User: How does this minibinder sit on its target, competence protein J (ComJ) from Gammaproteobacteria?

Target: MQSDYNFDLLISHQQIRLENREFRDSYCEWGKENLSQGCIIHDGFVVFDPIVEGSFGANVNIKISDKFHMDHDTLRCISTHFDYSSEQPLIVSSAFEKFNINCDIQSGRYSLFFEIMEKEEVEYQFTLVPSSLGKEKSIYVIDDDFGGIRNKELKLGNQ

Starting design: SPDLTLEEAERIIDEDIETLREEEGFSEEEAEEAREKLLQIFRENDGELALRQIYSAFINMRR

Here is the predicted structure of the unmutated complex.
Amino acid sequence: MQSDYNFDLLISHQQIRLENREFRDSYCEWGKENLSQGCIIHDGFVVFDPIVEGSFGANVNIKISDKFHMDHDTLRCISTHFDYSSEQPLIVSSAFEKFNINCDIQSGRYSLFFEIMEKEEVEYQFTLVPSSLGKEKSIYVIDDDFGGIRNKELKLGNQ
Amino acid sequence: SPDLTLEEAERIIDEDIETLREEEGFSEEEAEEAREKLLQIFRENDGELALRQIYSAFINMRR
């Protein structure tokens, strides 16, 4: 089973988020490790550095799929644990905009894959894959040009 | 570049404050309080971290 949701999201203020918890100020407070690693990871609320600076509209795709398939044009890929609750909205957001993702999936554990892709323009993709494993480490999936080292573990929370 | 100058910080902050006035309906007094809060973040943090903390505070003020 696979579902796709696509949005044209205004990116600004150096963040793009996937939210499945009530917003709290602390979820978006960057520390030094968060800055160097390109993300802030909280359970069900993750904030990513879009890497490209400025204010611009970008295609953002949300996939819910049985397997992860990395896009050919991916420049960065981060994976992390994401506990989804159907009792809370699933939201993709930036500083100025948010979109509800009207999915009908079970509450439970997922692996979240965040991709920055170089197509004709930069695009973003979040893939949720049901997790068959226990607690998974949060990692860079590939080496990248932004300081990511394949399989290097990311720090959780505000760091 | 890691070094955010005061002039650069003021430009970024003033843009965010104008957004709060225009979109969130901040009064002149609320806008000045917000401006000073963002400037204090610049004074307390260095470089790119200061910029990211300013952005976070701005976003939090809009919610």

Advisor: The binder's third helix lies across ComJ, reaching from target Trp30 and Leu35 past His13 and Gln14 to Phe23 and Phe96. Its first helix also touches target His13 and Phe96. All structures and outcomes here are computed, not measured, with each effect drawn from comparing predicted interfaces.

User: The starting design is our incumbent, the best so far. Its Phe58 rests against target His13 and Phe96, and its Asn60 against target Asp25. What is the expected binding outcome of Phe58→Tyr with Asn60→Gln?

Advisor: Probably greatly diminished binding, with no reliable placement on ComJ. The added hydroxyl or the longer amide may fit poorly, but this step cannot separate them.

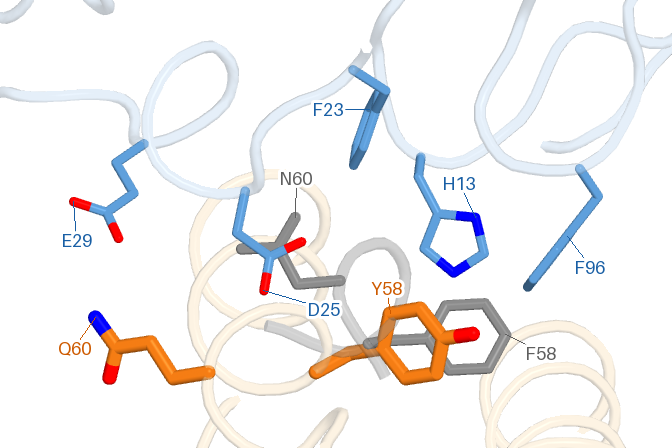
Phe58→Tyr and Asn60→Gln near target His13, Asp25 and Phe96, with old side chains gray, new ones orange and target residues blue. Only one of the repeated predictions is pictured each time, with dashes for its possible hydrogen bonds; only those that persist from model to model count as bonds in the text.

User: Binder Arg52 hydrogen-bonds to target Gln14, touches Trp30 and Leu35, and pairs with Asp49. Binder Arg63 pairs with target Glu19 and touches Phe23, near the positive Arg17 and Lys98. Is Arg52→Glu with Arg63→Gln an upgrade or a downgrade?

Advisor: A large predicted downgrade, leaving no trustworthy bound arrangement. Both mutations remove positive charge, and Glu52 might repel target Asp49.

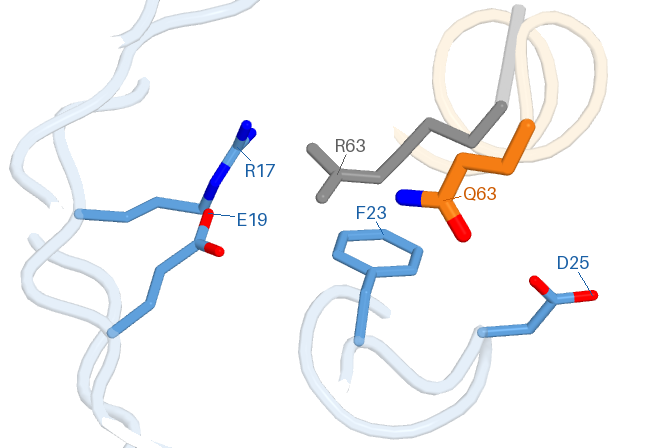
Arg63→Gln overlaid on the incumbent's pose, near target Arg17, Glu19 and Phe23.

User: What does Arg52→His alone, replacing the partner of target Asp49, do to the strength of the complex?

Advisor: It is predicted to weaken it sharply, and the binder's placement becomes uncertain. In this sequence, histidine may not compensate for arginine's contacts, though no dependable structure shows why.

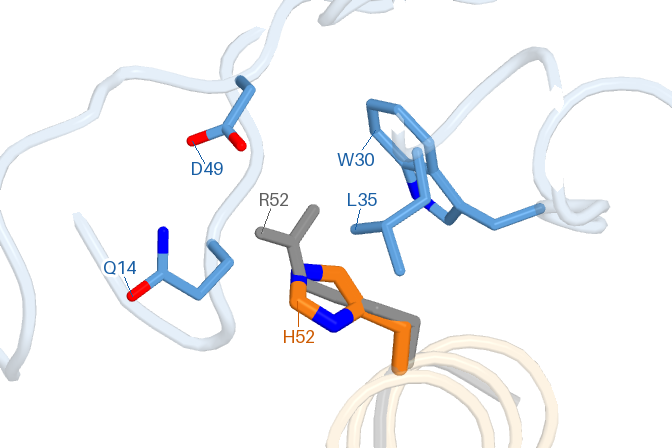
Arg52→His beside target Gln14, Trp30, Leu35 and Asp49.

User: Binder Arg62 hydrogen-bonds to the backbone of target Ala95 and lies against Phe96. Is complex formation favoured or disfavoured by Arg62→Glu?

Advisor: Strongly disfavoured in the prediction, with no clear docking. Glutamate's side chain cannot donate that hydrogen bond, and a negative charge may suit the aromatic neighbour poorly.

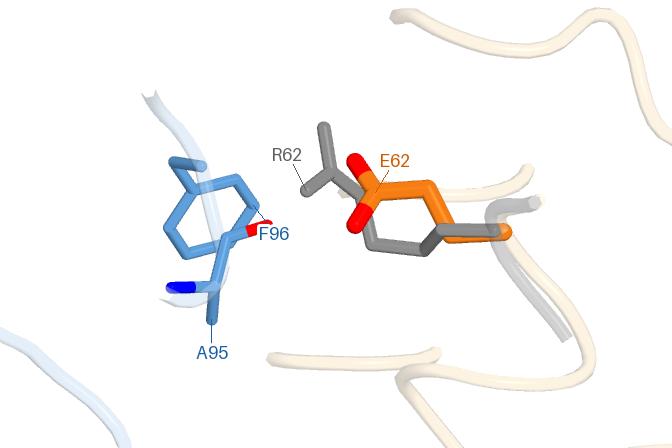
Arg62→Glu beside target Ala95 and Phe96.

User: On the first helix, Asp16 hydrogen-bonds to target His13, and Thr19 touches target Phe96. Does Asp16→Ala with Thr19→Ile damage the interface?

Advisor: Yes, predicted binding suffers badly, and no convincing complex emerges. Alanine gives up the hydrogen bond and isoleucine adds bulk, so either could be responsible.

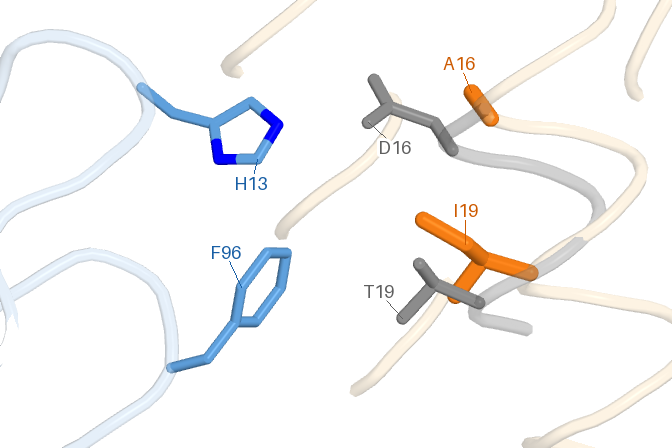
Asp16→Ala and Thr19→Ile near target His13 and Phe96.

User: On the third helix, Tyr55 lies against target His13 and Gln14, while Ser56 hydrogen-bonds to the backbone of target Cys28. What should I expect from Tyr55→Leu with Ser56→Asn?

Advisor: Much poorer predicted binding, without a reliable structure. Leucine lacks the flat ring, and asparagine may be too large for serine's place.

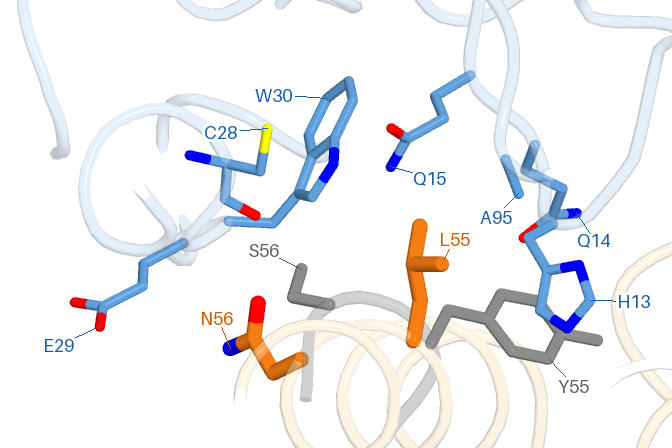
Tyr55→Leu and Ser56→Asn near target His13, Gln14, Cys28 and Trp30.

User: Is Tyr55→His with Arg63→Phe an upgrade or a downgrade? It changes the ring beside target His13 and the charge beside target Glu19.

Advisor: A steep downgrade in the model. His55 keeps tyrosine's neighbours and adds a hydrogen bond to target Gln14. Phe63 still touches target Phe23 but cannot pair with Glu19. The missing salt bridge or the smaller ring at 55 may outweigh the new bond.

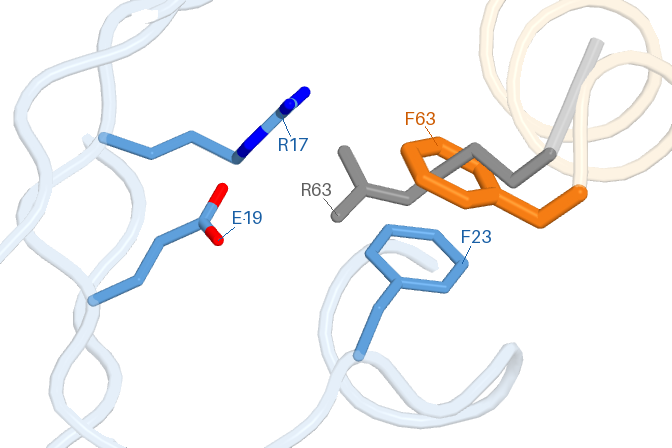
Arg63→Phe beside target Arg17, Glu19 and Phe23.

User: At those same positions, what does Tyr55→Ser with Arg63→Lys do to the strength of the complex?

Advisor: It greatly weakens the modelled complex, leaving the contacts uncertain. Keeping a positive charge at 63 is not enough here, perhaps because serine gives up tyrosine's broad surface.

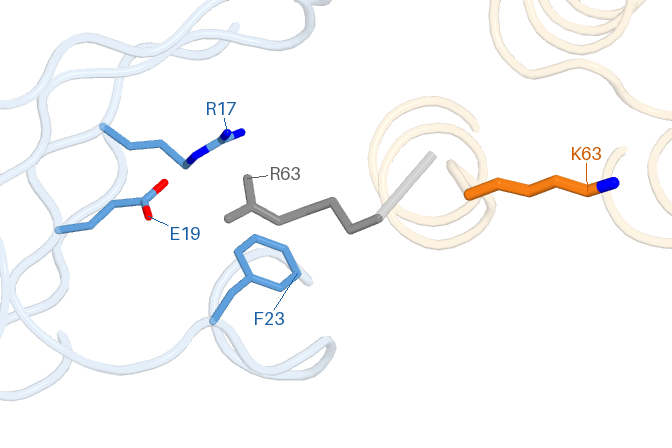
Arg63→Lys overlaid on the incumbent's pose, near target Arg17, Glu19 and Phe23.

User: Is complex formation favoured by Arg52→Met with Arg62→Met? These arginines supply the salt bridge to target Asp49 and the hydrogen bond to target Ala95, respectively.

Advisor: It is predicted to be favoured, and this variant becomes the incumbent. Met52 nestles against target Gln14 and Trp30, and Met62 against target Phe96. The arginines' polar bonds are gone, so flexible, uncharged chains may suit these aromatic patches, though neither mutation can take the credit alone.

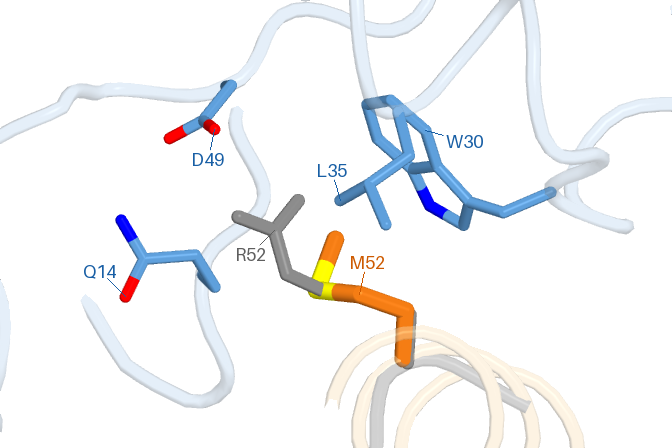
Arg52→Met beside target Gln14, Trp30, Leu35 and Asp49.

User: In this new incumbent, Asn60 touches target Phe23 and Asp25. Does Asn60→Gln alone damage the interface?

Advisor: Yes, binding is expected to suffer. Gln60 keeps target Asp25 and gains a hydrogen bond to Glu29, but leaves Phe23. Binder Ser56 also loses a hydrogen bond to target Gln15, and binder Arg63 its salt bridge to target Glu19. The longer chain seems to unsettle its neighbours.

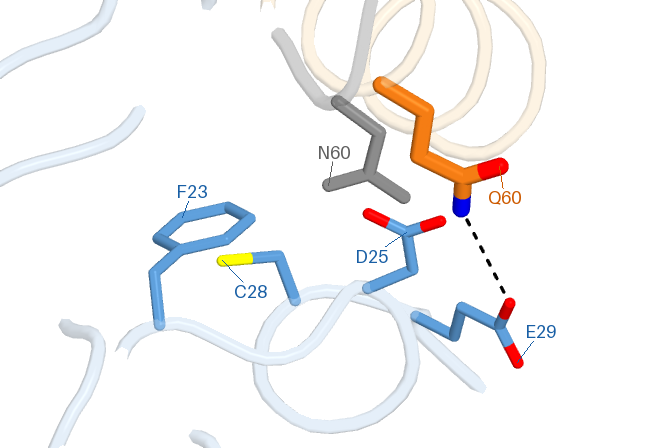
Asn60→Gln near target Phe23, Asp25 and Glu29.

User: Binder Gln53 leans on target Trp30 and hydrogen-bonds to its backbone. What is the expected outcome of Gln53→Tyr?

Advisor: A large fall in predicted binding, with no settled placement. A bulky ring probably cannot reproduce the amide's approach to that backbone.

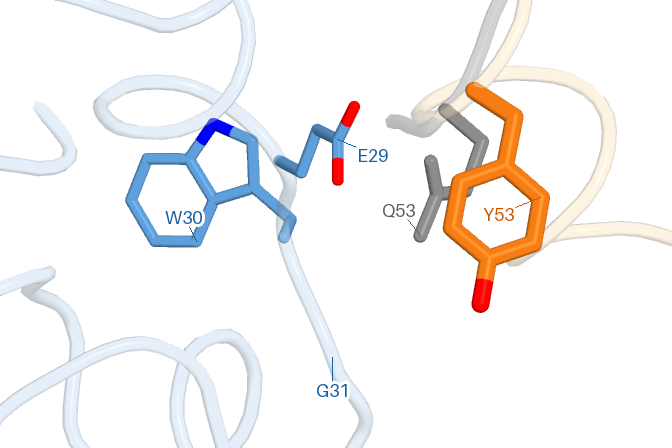
Gln53→Tyr beside target Glu29, Trp30 and Gly31.

User: Binder Asp16 bonds to target His13, and binder Ile59 sits among target His13, Gln15 and Ala95. Is Asp16→Ala with Ile59→Lys an upgrade or a downgrade?

Advisor: A severe computed downgrade, with no dependable complex. Burying lysine's charge could be costly, but Asp16→Ala also appeared in an earlier losing pair and may contribute.

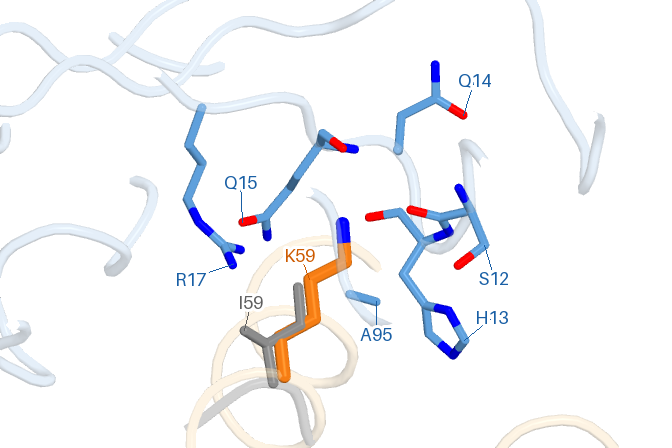
Ile59→Lys overlaid on the incumbent's pose, near target His13, Gln15, Arg17 and Ala95.

User: Binder Leu49 touches target Trp30, Gly31 and Lys32. What does Leu49→Ile do to the complex when combined with Asn60→Gln, beside target Phe23 and Asp25?

Advisor: It weakens predicted binding greatly. Ile49 trades target Trp30 for Leu35, Gln60 touches only target Asp25, and binder Thr19 leaves target Phe96. Asn60→Gln alone costs less, suggesting that isoleucine, which branches close to the helix backbone, adds to the harm.

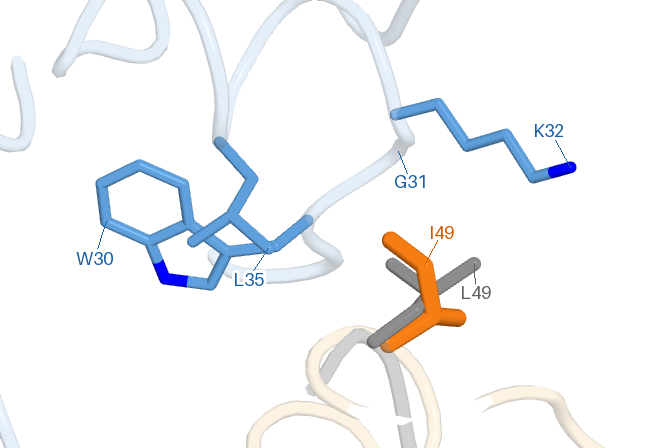
Leu49→Ile near target Trp30, Gly31, Lys32 and Leu35.

User: Glu24, on the binder's first helix, has no lasting target contact, while Met52 touches target Gln14 and Trp30. Is complex formation favoured or disfavoured by Glu24→Lys with Met52→His?

Advisor: Favoured in the prediction, so both mutations join Met62 in the incumbent. His52 lies against target Trp30 and Leu35, while Lys24 finds no steady partner. Binder Ile59 gains contact with target Arg17, and binder Leu49 loses target Lys32. Histidine at 52 fares badly in the starting design, so its value apparently depends on Met62, Lys24 or both.

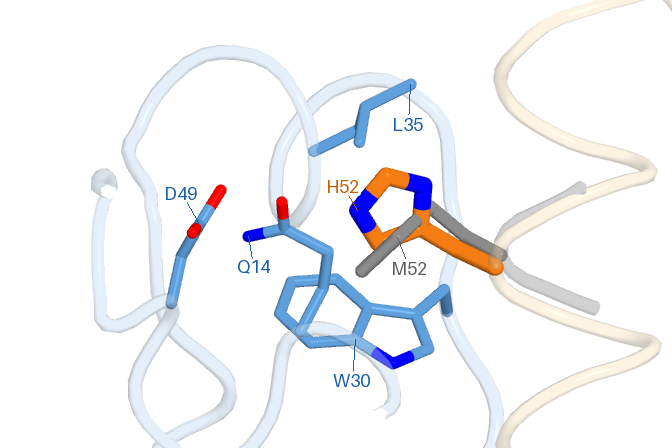
Met52→His beside target Gln14, Trp30, Leu35 and Asp49.

User: Phe26, in a binder loop, makes no persistent contact with ComJ. Can you tell me whether Phe26→Met damages the interface?

Advisor: No, it is expected to benefit binding, and it is carried forward. Met26 has no steady target contact either, so the contacts do not explain the gain.

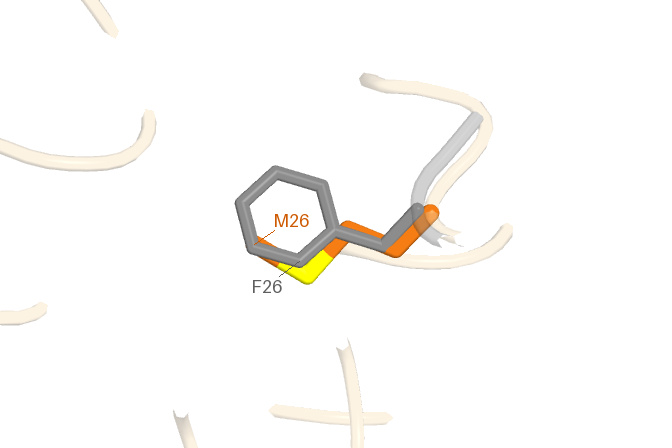
Phe26→Met, with no target residue close enough to be drawn.

User: Binder Phe58 touches target His13 and Phe96, and binder Ile59 now meets target His13, Gln15, Arg17 and Ala95. What is the expected outcome of Phe58→Met with Ile59→Val?

Advisor: Greatly diminished binding in the model. Met58 keeps the same partners, but Val59 reaches only target Ala95. Binder Thr19 leaves target Phe96, and binder Gln53 loses its packing against target Glu29 and Trp30. Valine may be too short, although losing the ring at 58 could also matter.

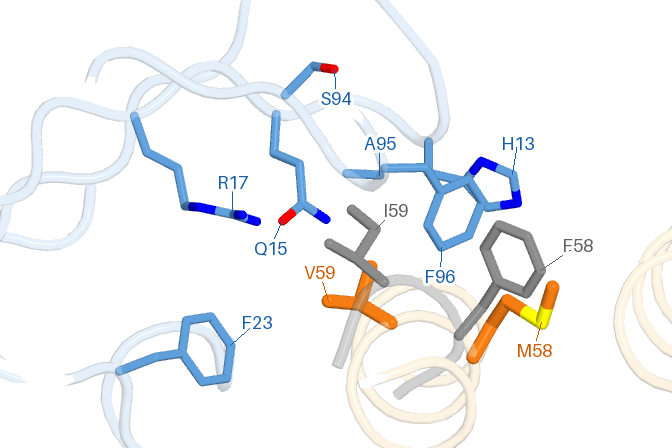
Phe58→Met and Ile59→Val near target His13, Gln15, Arg17, Ala95 and Phe96.

User: Binder Glu48 rests on target Leu35, and binder Tyr55 on target His13 and Gln14. Is Glu48→Asn with Tyr55→Phe an upgrade or a downgrade?

Advisor: A large predicted downgrade. Asn48 only grazes target Leu35, while Phe55 keeps tyrosine's partners. Binder Ile59 gains target Phe96, but binder Thr19, Leu49 and Gln53 lose target Phe96, Trp30 and Glu29, respectively. The shorter chain or the missing hydroxyl may shift how the binder sits.

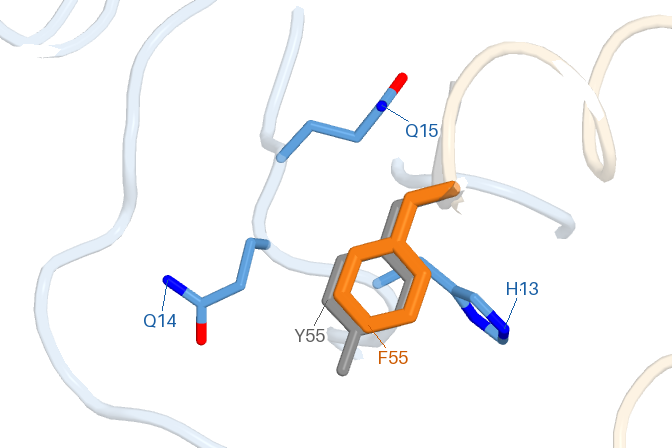
Tyr55→Phe beside target His13, Gln14 and Gln15.

User: Which design comes out best overall?

Advisor: The incumbent carrying Glu24→Lys, Phe26→Met, Arg52→His and Arg62→Met. It is predicted to bind far better than the start, with a confidently modelled interface.

Final design: SPDLTLEEAERIIDEDIETLREEKGMSEEEAEEAREKLLQIFRENDGELALHQIYSAFINMMR

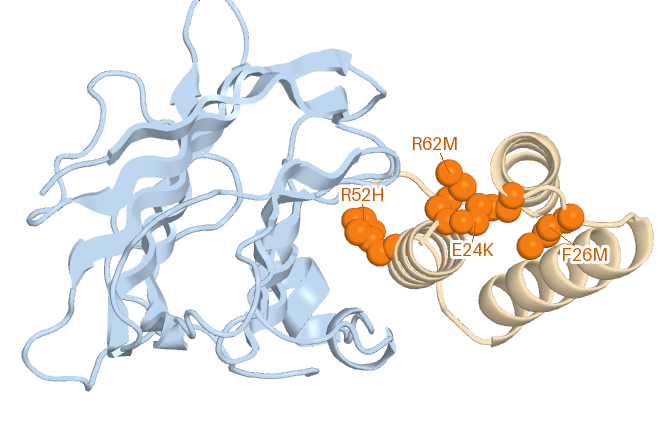
The final complex, with ComJ pale blue, the binder pale orange and side chains that differ from the start as orange spheres.

User: What does this target want from a binder?

Advisor: The predictions favour a helix that covers ComJ's nonpolar patches. Binder Leu49 and His52 meet target Trp30 and Leu35, with Glu48 alongside. The binder's rings at 55 and 58 lie against target His13, Ile59 fills the space by target Gln15 and Ala95, and Met62 joins Phe58 and Thr19 on target Phe96. Uncharged residues at 52 and 62 do well together, and Lys24 and Met26 accompany gains without steady contact.

They also favour keeping the polar links: binder Gln53 and the small Ser56 to the target backbone, Asn60 to target Arg17, Asp16 to target His13, and Arg63 to target Glu19. Many positions change only in pairs, so their individual needs remain uncertain. The clearest things to avoid are tyrosine at 53, glutamine at 60, glutamate at 62, and histidine at 52 as a lone change to the starting design.